Reading a nanobody interface, mutation by mutation

The target is the PTS transporter subunit EIIB from Pseudostreptobacillus hongkongensis, or possibly one domain of it. The binder is a nanobody, numbered sequentially along its chain.

Target sequence: MAMFMSDEARALLIYEGIGKKENVDSLENCSTRIRVGVNNLDIINRNLLLEAGAKDIVIVGEDGVQIVMGNKTVPVMEELKKIMK

Starting nanobody: QVQLVESGGGLVQAGGSLRLSCAASRRNDNTRAMAWFRQAPGKEREFVAKIKVRTGRTTYGDSVKGRFTISRDKGKNTVYLQMDSLKPEDTAVYYCAALVMEDYGGGVEFIYYWGQGTQVTVSS

A model of the two together, with the target as the first chain:
């Protein structure tokens, strides 16, 4: 079983898990978290986010999702921005 | 780019009302939200209100919640700010903003575009 996952593969899982470009209104990060503004929280797929390596998934308000990625945050975010295009 | 033009500012007495309008000069399909910000002389720019384009969901700054209402007219590509129960502290230049997802070839960025602002003055 492969225990390693590329940053691109993680980003692809996150992209699917947050509902793709259509569900994303904003995207930013700090050093340890990817912060997503979404249109519809109900379509967030938590299992995909966990598979991508999320340490925690925090719902903020009615439309915010924080994906705790630790030291993978920045490299995965860079790949996510490319996928979103 | 999106060009934004605000109107409806002016002088009003405390307790009064004003309605601001913001027209986008053309549609941008990647616009995610429209918002109002304000800046009083000598103070930092302050978030006022935001409306999400796809869902219509609204968010307000604490200082205006309950008194201001943001709304949008899809047919005219226009966003509004209804300001009720105005206070002298609401005196500021009010800026319309559009949050746009831009593709720069190497990835996307979420960018605010700004109007030039409209003055609102609330006298005591």
């Amino acid at each position: 079983m492969a225990m390693f996952m590329s940053d691109e593969a993680r980003a692809l899982l996150i992209y699917e898990g947050i509902g793709k470009k259509e569900n994303v209104d904003s995207l930013e990060n700090c050093s340890t978290r990817i912060r997503v503004g979404v249109n519809n929280l109900d379509i967030i797929n938590r299992n995909l986010l966990l598979e991508a390596g999320a340490k925690d998934i925090v719902i903020v308000g009615e439309d915010g999702v924080q994906i705790v990625m630790g030291n993978k945050t920045v490299p995965v975010m860079e790949e996510l921005k490319k996928i979103m295009k | 780019q999106v060009q934004l033009v605000e109107s409806g500012g002016g002088l009003v007495q405390a307790g009064g009302s004003l309605r601001l309008s913001c027209a986008a000069s053309r549609r941008n399909d990647n616009t995610r939200a429209m918002a109002w910000f304000r800046q009083a002389p000598g103070k930092e720019r302050e978030f006022v209100a935001k409306i999400k384009v796809r869902t219509g969901r609204t968010t307000y700054g604490d200082s205006v919640k309950g008194r201001f209402t943001i709304s949008r007219d899809k047919g005219k590509n226009t966003v509004y700010l209804q300001m009720d129960s105005l206070k002298p502290e609401d005196t500021a230049v009010y800026y319309c903003a559009a949050l746009v997802m831009e593709d720069y070839g190497g990835g996307v960025e979420f960018i605010y575009y700004w109007g030039q602002g409209t003055q609102v003055t609330v006298s005591s």

The target's site spans helix residues K21, E22, K81, K82 and M84, strand residues D25, S26, L27 and V38, and loop residues V24, N39, E62, D63 and K85. All structures here are computed, and every binding effect is a prediction rather than a measurement. Each trial mutates the current lead, the best nanobody so far, and is compared with it.

Trial 1 makes R32Q in CDR1, where arginine hydrogen-bonds to the target backbone at K21 and V24 and rests against D25. Is the variant a stronger or weaker predicted binder? Result: Much weaker. No reliable pose emerges. Shorter, neutral glutamine probably cannot replace arginine's reach and charge.

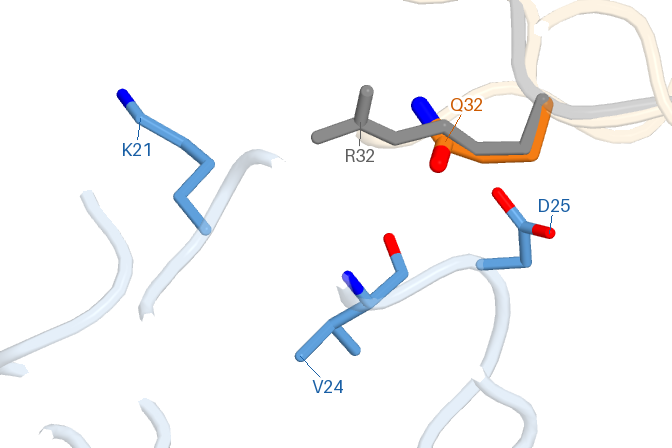
R32Q overlaid on the lead's pose, with the old side chain gray, the new one orange, and target K21, V24 and D25 blue. Only one of the repeated predictions is pictured each time, with dashes for its possible hydrogen bonds; the description keeps to bonds found in a majority of the models.

Trial 2 is M101T+G106Y in CDR3. M101 leans on target K21, while G106 grazes K82. Does the pair weaken the modeled interaction? Result: Yes, severely. The model cannot place the binder with confidence. Threonine may be too short or tyrosine too bulky.

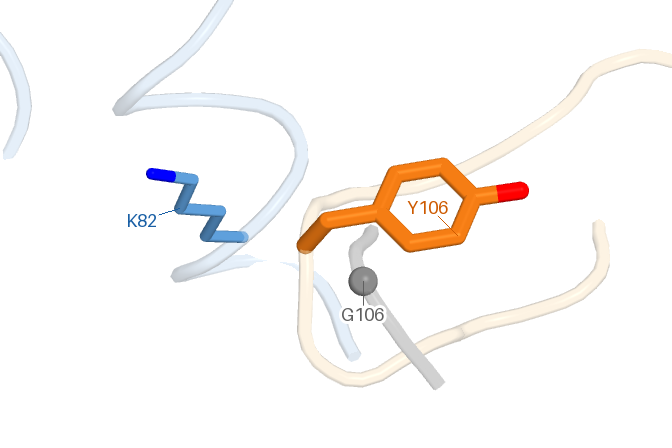
G106Y near target K82, overlaid on the lead's pose.

Trial 3 is K52R+R54F in CDR2. K52 forms salt bridges with target D25 and D63 and hydrogen-bonds to the V38 backbone, while R54 touches N39. Is predicted affinity left intact? Result: No, it drops. The pose becomes uncertain. Arginine keeps the charge but may fit lysine's niche poorly, though phenylalanine could also be responsible.

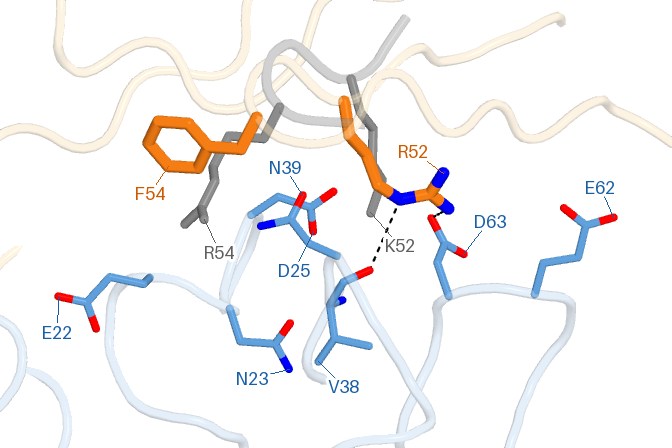
K52R+R54F with target E22, D25, V38, N39 and D63.

Trial 4, K52V+G106F, changes that same bridging lysine and the glycine beside target K82. Is predicted binding diminished? Result: Yes, greatly. No dependable complex appears. Valine cannot form salt bridges, a plausible cause, but the added ring is not tested separately.

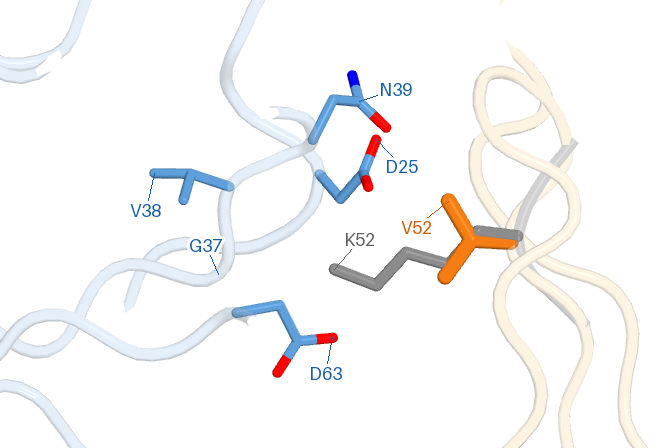
K52V near target D25, V38 and D63, overlaid on the lead's pose.

Trial 5 is G105K+F110L in CDR3. The G105 backbone hydrogen-bonds to target K85, and F110 lies across D25, S26 and L27. Does predicted binding grow stronger or weaker? Result: Far weaker. The binding mode is unresolved. The new lysine could repel K85, or leucine could cover less surface than the ring.

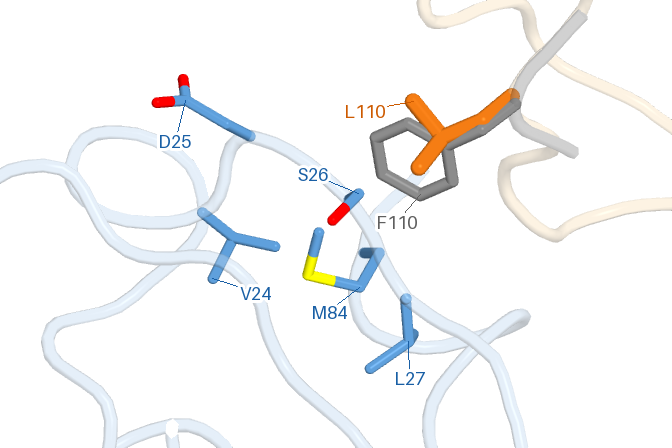
F110L near target D25, S26, L27 and M84, overlaid on the lead's pose.

Trial 6, G107L+F110Y, alters that ring and a CDR3 glycine that brushes target K81, K82 and K85. Does it weaken the computed interaction? Result: Yes, sharply. No trustworthy pose remains. Either leucine or the added hydroxyl might crowd the interface.

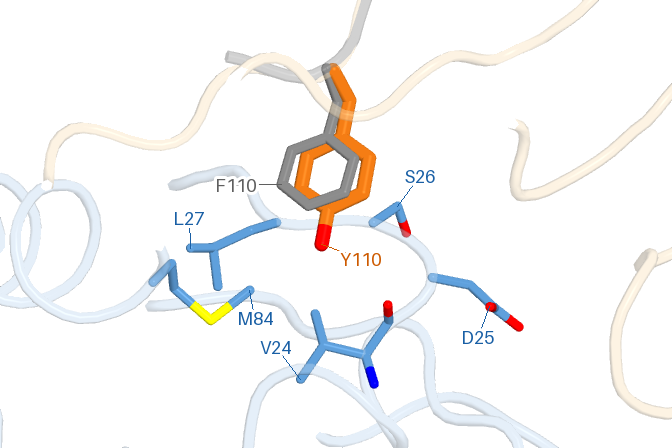
F110Y near target D25, S26, L27 and M84, overlaid on the lead's pose.

Trial 7, M101W+G107Y, puts aromatics in place of the methionine against target K21 and the glycine skirting K81, K82 and K85. Does expected affinity hold? Result: No, it falls steeply. The docking is unreliable. Perhaps the loop lacks room for one or both rings.

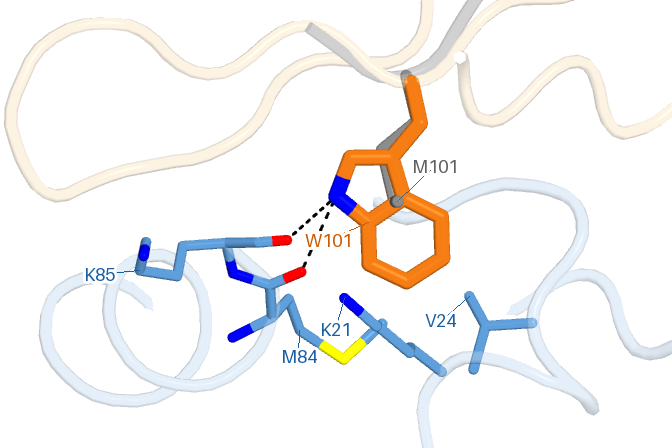
M101W with target K21, V24, M84 and K85.

Trial 8 makes N28T at a CDR1 position with no lasting target contact. Is modeled binding diminished? Result: No, it is about the same. Threonine also stays clear, which probably explains the tolerance. Binder R57 gains a hydrogen bond to the target's N39 backbone, but the mutation is not kept.

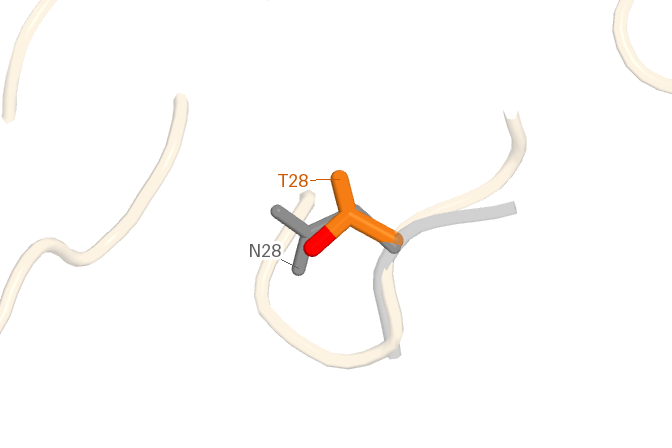
N28T, with no target residue close enough to draw.

Trial 9 makes R57Y in CDR2, where arginine forms a salt bridge with target E62 and touches D63. Is this a stronger or weaker predicted binder? Result: Much weaker. The model finds no convincing placement. This acidic loop likely needs a positive partner, which tyrosine cannot be.

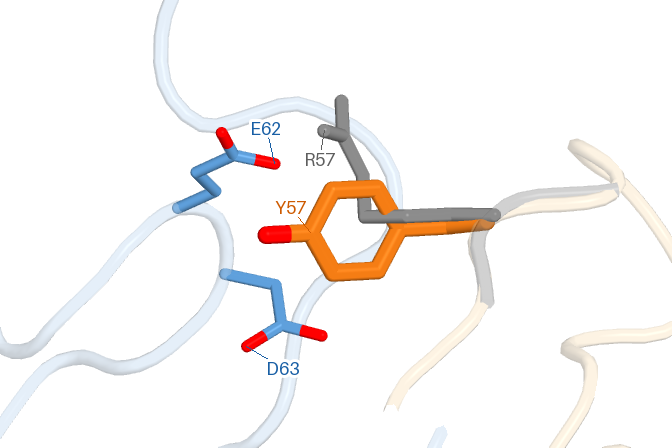
R57Y near target E62 and D63, overlaid on the lead's pose.

Trial 10, F110K, replaces the ring over target D25, S26 and L27 with a charged chain. Does it weaken the predicted interaction? Result: Yes, drastically. The pose is again uncertain. Despite nearby D25, this spot seems to favor a flat, nonpolar surface.

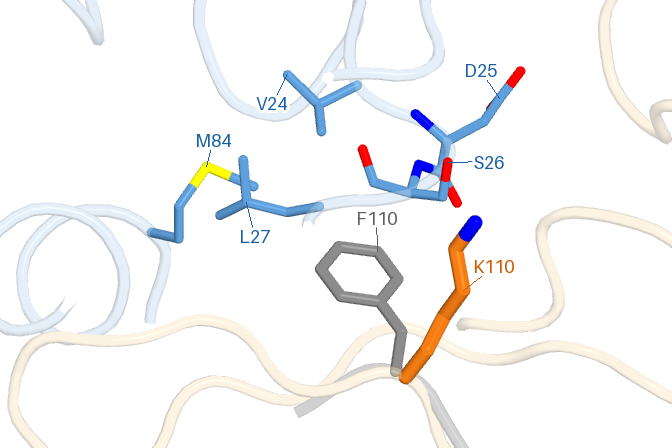
F110K near target D25, S26, L27 and M84, overlaid on the lead's pose.

Trial 11 makes L99R in CDR3, where leucine only skims target D25 and S26. Is computed affinity unchanged? Result: No, it increases. Arginine settles against S26, probably helped by its length and a charge that complements D25. This variant becomes the current lead.

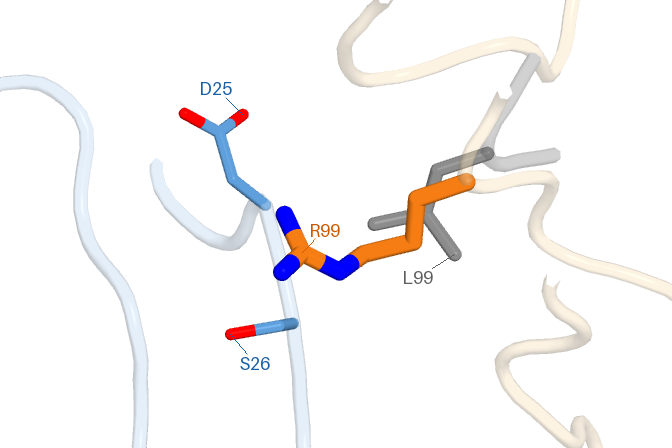
L99R with target D25 and S26.

Trial 12 tests F110Y alone. In this lead, the phenylalanine contacts target D25, S26, L27 and M84. Is predicted binding diminished? Result: Yes, greatly. A single added hydroxyl leaves no reliable pose, suggesting a snug site with little tolerance for a polar tip.

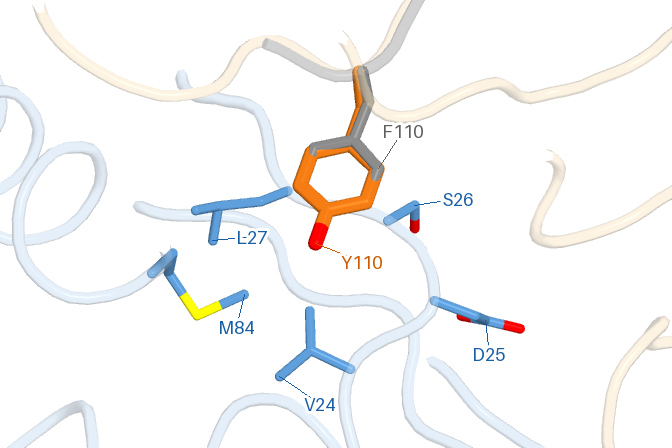
F110Y with target D25, S26, L27 and M84.

Trial 13 is T55I+G106D. T55 in CDR2 rests against target N39, and G106 grazes K82. Is the modeled binding stronger or weaker? Result: Stronger. The contacts hardly change, so they do not explain the gain. Isoleucine adds nonpolar surface and aspartate complements K82's charge, but neither is tested alone. Both join the lead.

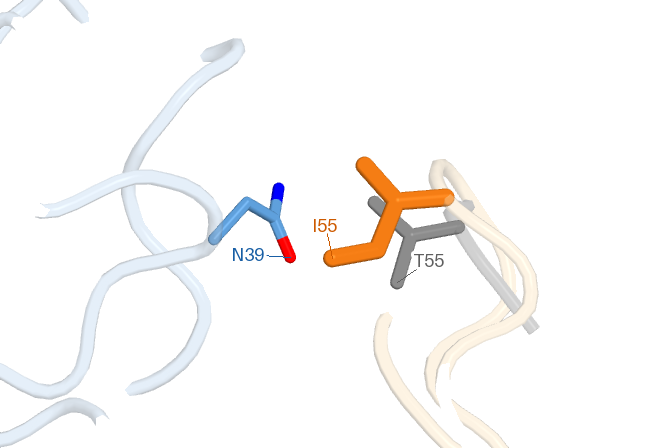
T55I with target N39.

Trial 14 makes R54I, at a position now only lightly touching target E22 and N39. Does it weaken the predicted interaction? Result: No, the interaction tightens. Isoleucine's contact is equally light, but binder R99 gains a salt bridge with target D25, and binder D106 gains one with K82. Binder K52 loses some packing against D63. The benefit may be indirect, through a small shift in pose. R54I is carried forward.

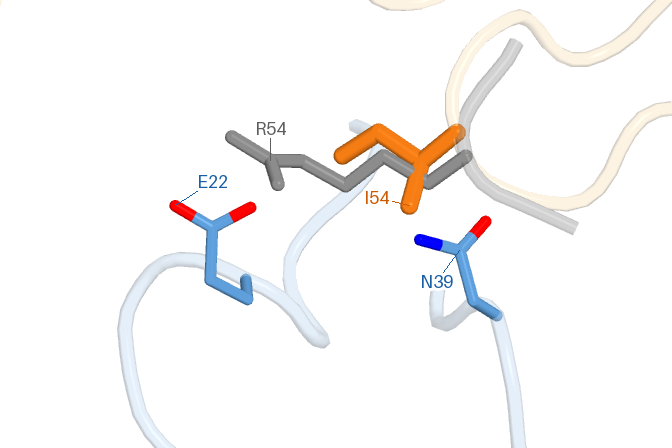
R54I with target E22 and N39.

Trial 15 is A33I+Y112I. A33 in CDR1 has no persistent target contact, and Y112 in CDR3 brushes S26. Does expected affinity stay the same? Result: No, it rises. I33 reaches target D25, while I112 makes no stable contact. Binder K52 shifts its packing from D25 to D63, and R99 loses its salt bridge and backbone hydrogen bond to D25. Better filling beside D25 may outweigh those losses, though the credit cannot be divided. Both mutations are kept.

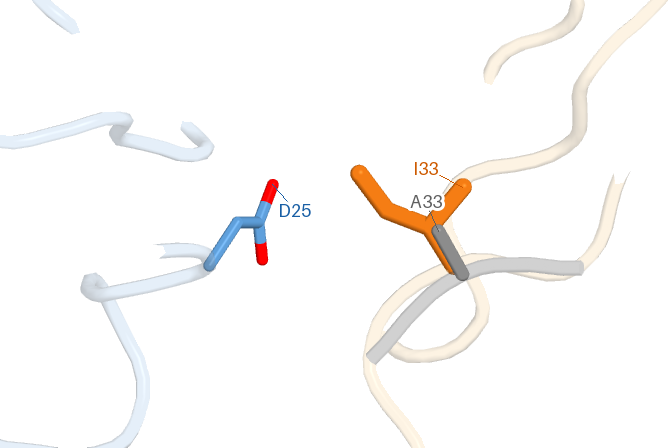
A33I with target D25.

Trial 16, R32L+K52P, replaces the arginine bonded to the target backbone at K21 and V24, and the lysine linking D25, D63 and V38. Is computed binding diminished? Result: Yes, severely. No credible pose survives. Neither new side chain can supply those polar bonds, and proline may also distort CDR2.

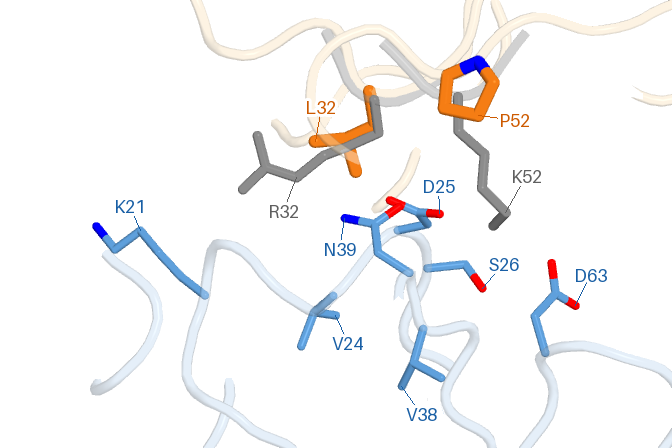
R32L+K52P near target K21, V24, D25, V38 and D63, overlaid on the lead's pose.

The best design is the trial 15 variant, carrying A33I+R54I+T55I+L99R+G106D+Y112I. It has a confidently modeled interface and is predicted to bind far better than the start.

Final nanobody: QVQLVESGGGLVQAGGSLRLSCAASRRNDNTRIMAWFRQAPGKEREFVAKIKVIIGRTTYGDSVKGRFTISRDKGKNTVYLQMDSLKPEDTAVYYCAARVMEDYGDGVEFIIYWGQGTQVTVSS

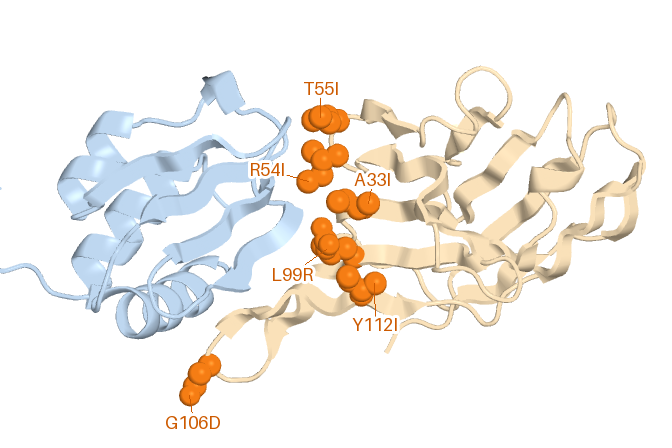
The final complex, with the target pale blue, the binder pale orange and mutated side chains as orange spheres.

What does this target want? The predictions favor positive binder side chains around its acidic patch. In the final model, binder K52 bridges target D25 and D63, binder K50 and R57 also pair with D63, and T59 hydrogen-bonds to E62. Binder R32 grips the target backbone at K21 and V24, while R99 lies against S26.

They also favor phenylalanine at binder position 110, covering target V24 through L27 and M84. Isoleucines at 33, 54 and 55 fit against target D25, E22 and N39, although only I54 is tested alone. Along the target's lysines, CDR3 sets M101 against K21, D103 and G105 against K85, and V108 and E109 against K81. Aspartate is accommodated at binder position 106.

The clearest changes to avoid are R32Q, R57Y, and a polar or charged replacement for F110. Replacing binder K52 or M101, or putting large side chains on the glycines at 105 to 107, also looks unfavorable, though that evidence comes only from paired mutations.